Engineer: How does a binder cover a site where exposed aromatic rings lie beside polar strand residues and charges of both signs? The target is a PWWP domain-containing protein from Euteleostomi, and the binder is an 88-residue minibinder.

Target sequence: SSHSECSSTETFDLPPPGDPPSSSSAPPPAPPSSFSVFSKSVSKCLLPDGRTVCVGDIVWAKIYGFPWWPARVLGITVARRGDTGLAVRQEARVSWFGSPTTSFLPLAQLSPFLETFQSRFDKKRKGPYRRAIAEAASAAKQLTPEVRALLTQFET

Starting binder: GEEEEERRLRRMIRRLARRLIRIKVRIERLLRDPGVSEESKEELERMLREMAARFDMLKIGEPSREIVRALRRLIRRLRREVARIEAQ

Backbone model:
């Protein structure tokens, strides 16, 4: 897939649910709890705090109890209630750097890799973390001067 | 690094992971139950994703007290939420 560009914008596109059967001669059977959720894959998503996350992005991802860890966004899914159109779940599938592992995470647990590097990067952490950082930095096409300086501190 | 604390943390994490697996089995049983509402099934699927993400990170990260605390909190919440759905 293309990682350099988001191919679509999020829309409030409710899938057409089948109309509840409405019988003119008998009351329709009441649907059991009509909680309907419709999922759609999107190439990008605008979060309430103004951030945009796109498929192909390199991000910091936070699972509570673990350090912020670099990952690549492989896919984004938005699930909406059919009755309101409001998003009830916004998830990314991510591939962790330094590991062949993938996970699903809420978009709210992601942070832009380069833009928040200074606050998320833990220069004292060693082992698999350092490999993951090196892989993520290599995958990022252009490092900012601030990020390059921070990474250079560990090469002597 | 103290090796004794790391050993203790790994033991605690293994015990907590086994408890999460028992909750996972309960969730999977409920997902197969036709009496469970679609709304509850959405909640159960979210719970499985939360657990899976922790298991994935345990393969990658180093043990820590923060991880132990996070796993204990997750277990308490999931146990409560699963029990509520089981009672329906």
């Amino acid at each position: 897939s293309s990682h350099s560009e988001c191919s679509s914008t999020e829309t409030f596109d409710l899938p057409p649910p089948g109309d509840p059967p409405s019988s003119s001669s008998a009351p329709p059977p009441a649907p059991p709890s009509s909680f309907s959720v419709f999922s759609k894959s999107v190439s990008k998503c605008l979060l309430p705090d103004g951030r945009t996350v796109c498929v192909g992005d390199i991000v910091w991802a936070k699972i509570y109890g673990f350090p912020w860890w670099p990952a690549r966004v492989l896919g984004i899914t938005v699930a909406r209630r059919g009755d309101t159109g409001l998003a009830v779940r916004q998830e990314a599938r991510v591939s962790w750097f330094g590991s062949p592992t993938t996970s699903f995470l809420p978009l709210a647990q992601l942070s832009p890799f380069l833009e928040t590097f200074q606050s998320r990067f833990d220069k004292k952490r060693k082992g698999p973390y350092r490999r993951a950082i090196a892989e993520a930095a290599s995958a990022a096409k252009q490092l900012t001067p601030e990020v390059r300086a921070l990474l250079t501190q560990f090469e002597t | 690094g103290e090796e004794e604390e790391e050993r203790r943390l790994r033991r605690m994490i293994r015990r907590l992971a086994r408890r999460l697996i028992r909750i996972k089995v309960r969730i999977e049983r409920l997902l197969r139950d036709p009496g469970v509402s679609e709304e509850s099934k959405e909640e159960l699927e979210r719970m499985l994703r939360e657990m899976a993400a922790r298991f994935d990170m345990l393969k990658i990260g180093e043990p820590s007290r923060e991880i132990v605390r996070a796993l204990r909190r997750l277990i308490r919440r999931l146990r409560r939420e699963v029990a509520r759905i089981e009672a329906q």

Analyst: Every structure and outcome here is computed, and none comes from a binding measurement. At the start, binder helix 2 lays M57, L58 and I60 over the target's aromatic cluster of F66, W69 and W96, while binder E42 and R49 pair with target R89 and E91. Helix 3 rests against target Y64 and F66.

Engineer: What does R49Y, in helix 2, do?

Analyst: Predicted affinity falls sharply, so the starting design remains the current lead. The arginine forms a salt bridge with target E91, whereas tyrosine lies against target F104. The binder shifts, bringing its R46 near the like charge of target R89. The ring contact apparently cannot replace the charge pair.

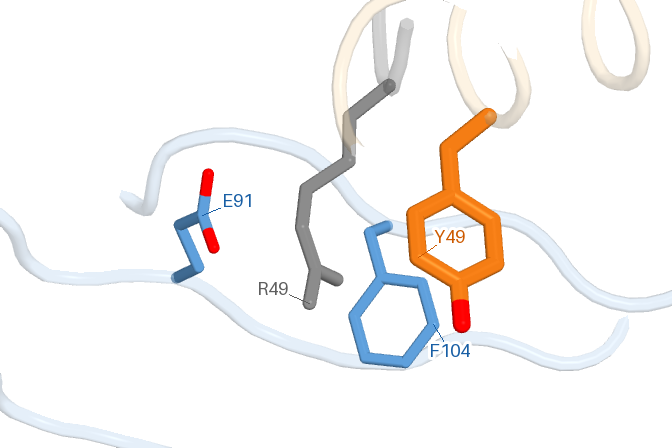
R49Y beside target E91 and F104, with the old side chain gray, the new one orange and target residues blue. Only one of the repeated predictions is pictured each time, with dashes for its possible hydrogen bonds; the description keeps to bonds found in a majority of the models.

Engineer: And D56N, further along that helix?

Analyst: Predicted binding is improved, and this mutant becomes the current lead. Like aspartate, asparagine touches target T101 and hydrogen-bonds to S103, but it also bonds to the backbone of target T102. Its amide can donate a hydrogen bond where a carboxylate cannot, which probably suits this strand.

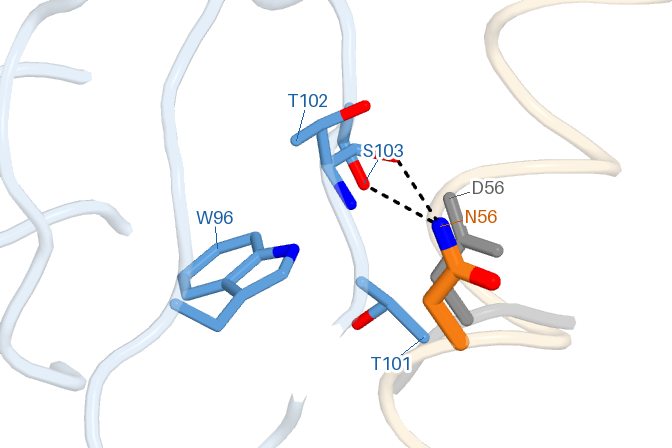
D56N with target W96, T101, T102 and S103.

Engineer: What about I67A in helix 3?

Analyst: Predicted binding is essentially unchanged, and isoleucine stays. The binder repositions and alanine still reaches target F66, suggesting that this contact does not require a large side chain.

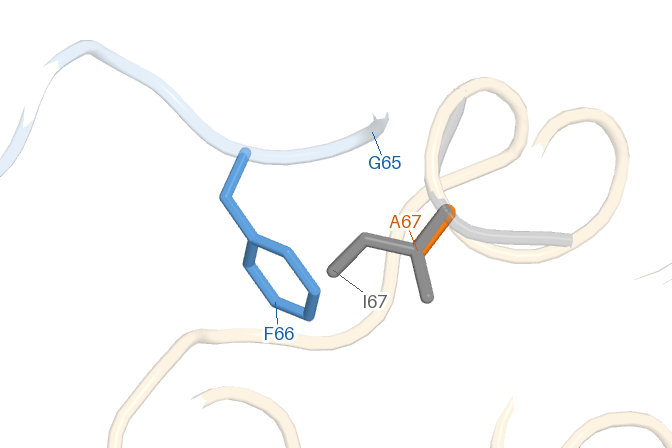
I67A near target G65 and F66, with the old binder laid onto the new pose.

Engineer: How do E42R and A70E fare together?

Analyst: Predicted affinity holds about level, so neither is kept. Binder position 42 trades its salt bridge with target R89 and its contact with F35 for a contact with V37. In helix 3, E70 reaches target G65 as well as Y64, while binder R73 leaves Y64 as the pose moves. The separate effects cannot be untangled.

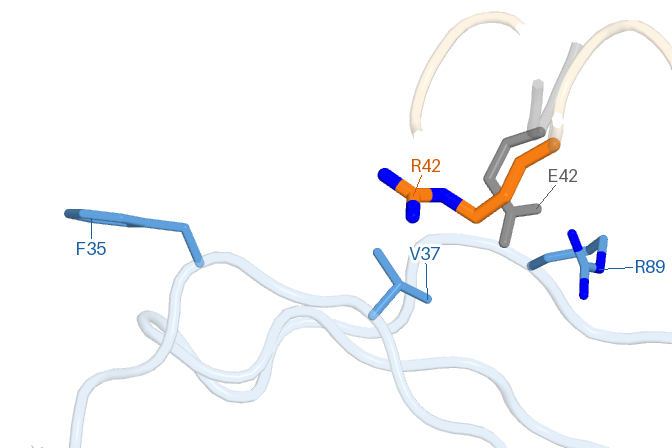
E42R with target F35, V37 and R89.

Engineer: And E42D alone?

Analyst: There is no clear predicted gain or loss, and glutamate stays. The shorter aspartate preserves the salt bridge to target R89 but no longer reaches F35. Binder R46 also settles against target R89, despite their like charges.

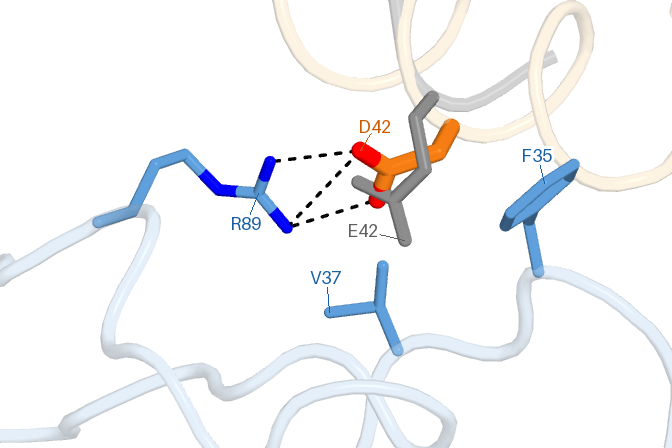
E42D with target F35, V37 and R89.

Engineer: What happens with N56H?

Analyst: It brings a large predicted loss, so asparagine remains. Histidine touches target W96 and hydrogen-bonds to T101, but gives up the bonds to S103 and the T102 backbone, and the binder moves. The ring seems unable to match the small amide's fit to this strand.

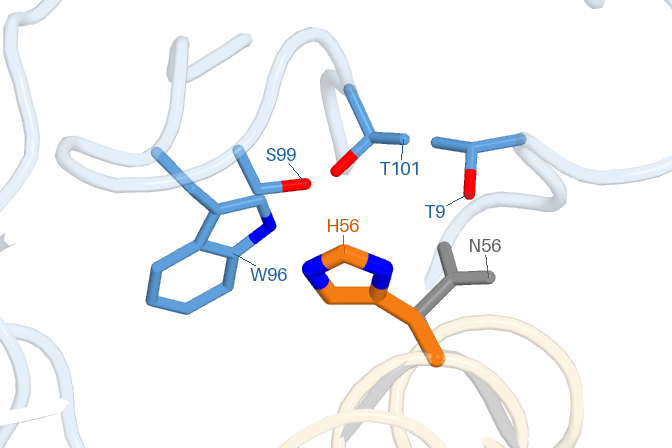
N56H with target T9, W96, S99 and T101, the old binder overlaid on the new pose.

Engineer: What about R49H with R73W?

Analyst: Predicted affinity is far lower, and both are dropped. Histidine loses the salt bridge to target E91 and only grazes T102 to F104. In helix 3, tryptophan meets target D13, P15 and Y64 but lacks arginine's hydrogen bond to Y64. The shifted binder also loses the pairing of its E42 with target R89. Either mutation could be responsible.

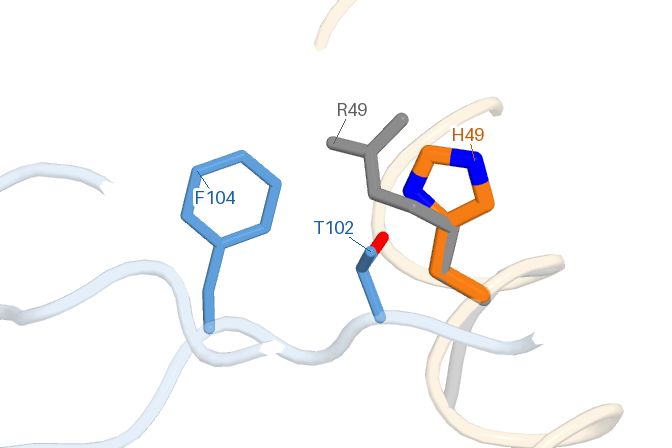
R49H near target T102 and F104, with the old binder superimposed on the new pose.

Engineer: How does L74Y, in helix 3, fare?

Analyst: Predicted affinity rises, and L74Y joins D56N in the current lead. Neither leucine nor tyrosine makes lasting contact with the target. Binder I60 regains a contact with target W96 that lapsed with D56N, so the effect may be indirect, but the contacts do not establish a cause.

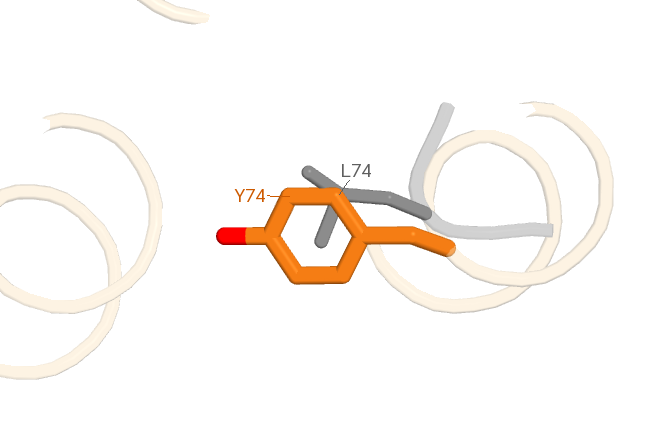
L74Y, with no target residue close enough to be drawn.

Engineer: And its neighbour, R73A?

Analyst: Predicted binding is about the same, and arginine is retained. Alanine gives up both the packing and the hydrogen bond with target Y64, so those interactions appear to contribute little.

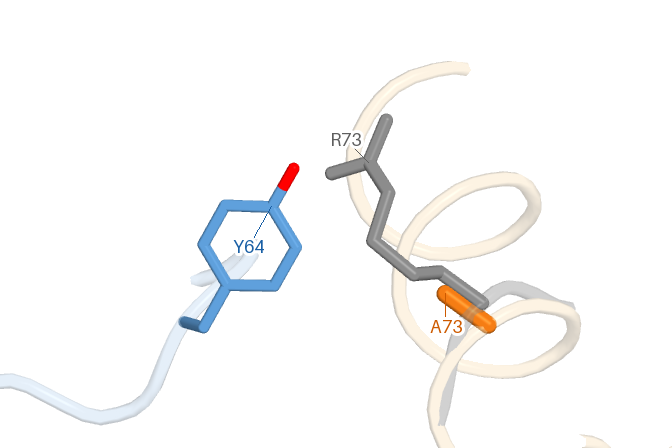
R73A beside target Y64.

Engineer: What comes of E45M with E62I?

Analyst: By the model, this mutant is about as likely to bind as the current lead, which stands. Position 45 in helix 2 has no persistent target contact with either side chain. In the binder's loop, E62 only brushes target K126 and P128, while isoleucine rests on target W69 in a shifted pose, with no net benefit for the pair.

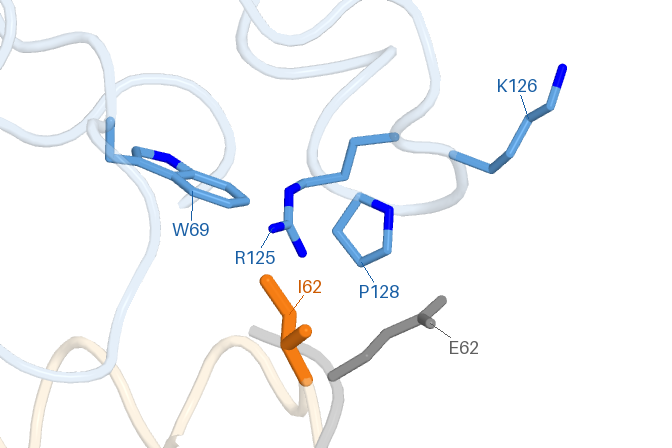
E62I with target W69, R125, K126 and P128.

Engineer: And E66D in helix 3?

Analyst: Predicted affinity hardly moves, so the mutation is left out. Both acids merely skim target G65, consistent with a peripheral position.

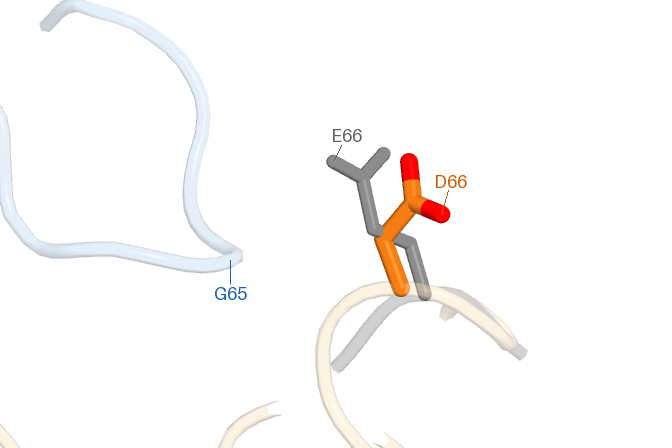
E66D beside target G65.

Engineer: What does A70I do?

Analyst: Predicted binding is greatly reduced, and alanine stays. Isoleucine touches target G65 in addition to Y64, but the binder shifts. Its R73 stops packing against Y64, and its R54 leaves target I63 to bond with the Y64 backbone. Glutamate is tolerated here alongside E42R, so the trouble may be branched shape more than size.

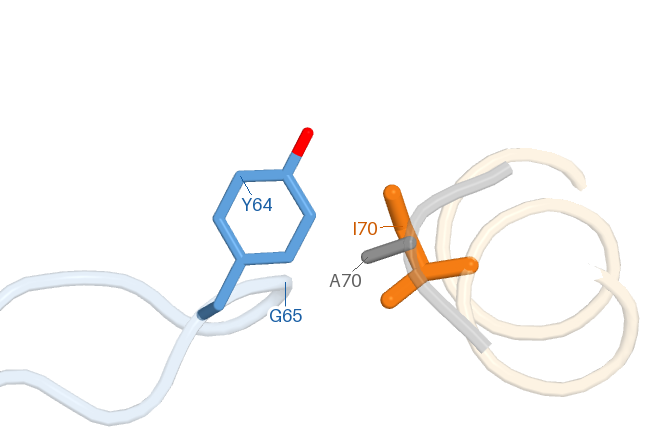
A70I with target Y64 and G65.

Engineer: What about A53L in helix 2?

Analyst: The predicted loss is large, and leucine is not kept. Alanine sits just at the reach of target I63, S103, F104 and L105. Leucine presses against I63 and W96, while binder R54 moves from I63 to target Y64 and binder R73 loses its hold on Y64. The added bulk probably disturbs neighbouring contacts.

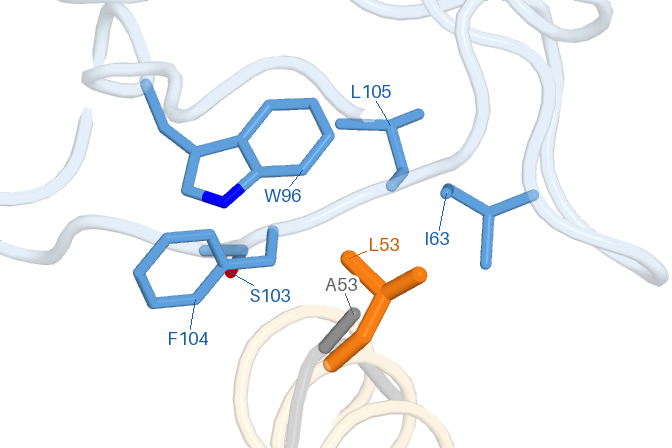
A53L among target I63, W96, S103, F104 and L105.

Engineer: And A53V?

Analyst: Predicted affinity again falls steeply, leaving alanine in place. Valine contacts target I63 and L105, but binder E39 and E42 come away from target F35, and the salt bridge from E42 to target R89 breaks. Both mutants suggest that there is little room beyond a methyl group.

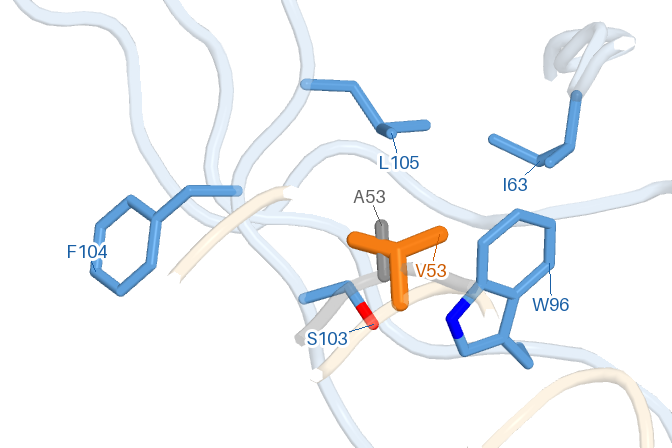
A53V among target I63, W96, S103, F104 and L105.

Engineer: How do E42F and R46V, both in helix 2, fare?

Analyst: Predicted affinity is higher, and both enter the current lead. Phenylalanine gives up the salt bridge but spreads over target F35, V37, V88 and R89. Valine lies against R89, where the old arginine has no stable contact, though binder M57 loses touch with target I63. Nonpolar coverage plausibly suits this largely hydrophobic patch, and removing a positive charge near R89 may help. Neither mutation can be credited alone.

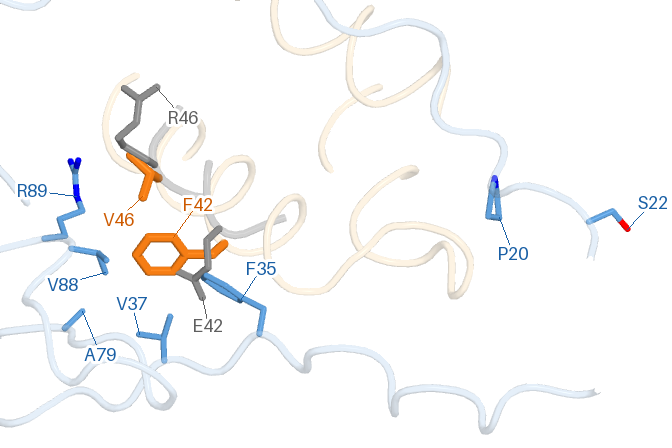
E42F and R46V with target P20, S22, F35, V37, A79, V88 and R89.

Engineer: What does the charge reversal R49E do?

Analyst: Predicted binding is effectively unchanged, so arginine stays. Arginine pairs with target E91 while lying near the like charge of R89. Glutamate does the reverse, and both touch target F104. Since the tyrosine and histidine mutants form neither bridge, this position seems to need a charged partner, and either may serve.

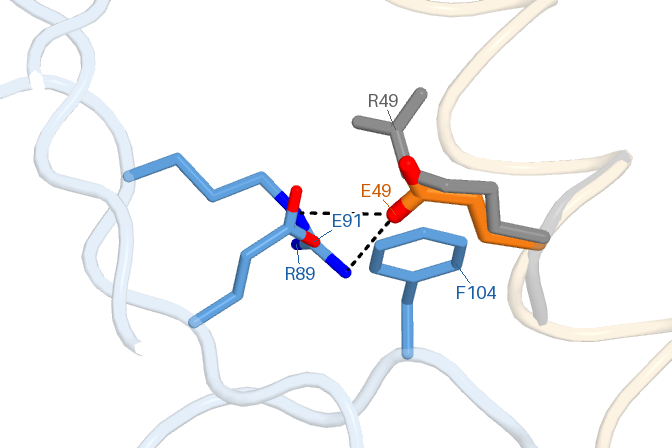
R49E with target R89, E91 and F104.

Engineer: Which design comes out best overall?

Analyst: The one carrying E42F, R46V, D56N and L74Y, whose predicted affinity is far higher than the start's and whose interface is modelled with confidence.

Final binder: GEEEEERRLRRMIRRLARRLIRIKVRIERLLRDPGVSEESKFELEVMLREMAARFNMLKIGEPSREIVRALRRYIRRLRREVARIEAQ

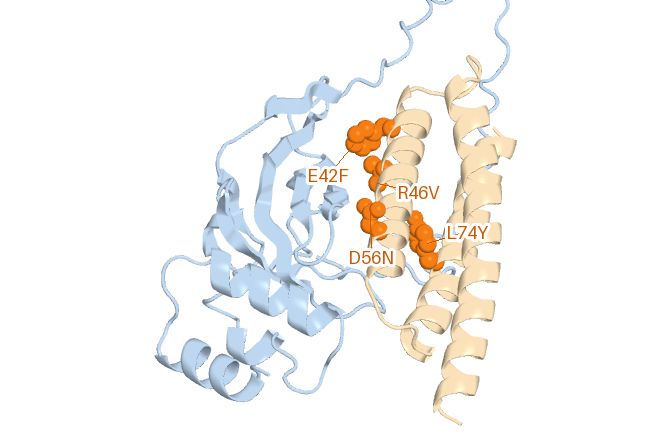
The final complex, with the target pale blue, the binder pale orange and side chains that differ from the start as orange spheres.

Engineer: So what does this target want from a binder?

Analyst: The predictions favor a helix whose chemistry changes along its length. At binder positions 42 and 46, they favor an aromatic and a small hydrophobic residue together over target F35, V37, V88 and R89. Position 49 suits a charged side chain that reaches target E91 or R89, and position 56 a small amide that bonds to target S103 and the T102 backbone. Nonpolar binder M57, L58 and I60 cover the aromatic cluster, though no mutant tests them. Tyrosine is favored at binder position 74 for unclear reasons, while 66, 67 and 73 tolerate the smaller residues tried.

The predictions argue against uncharged rings at binder position 49, histidine at 56, and branched side chains in place of the alanines at 53 and 70. Each reaches new target residues, apparently at the cost of a better fit.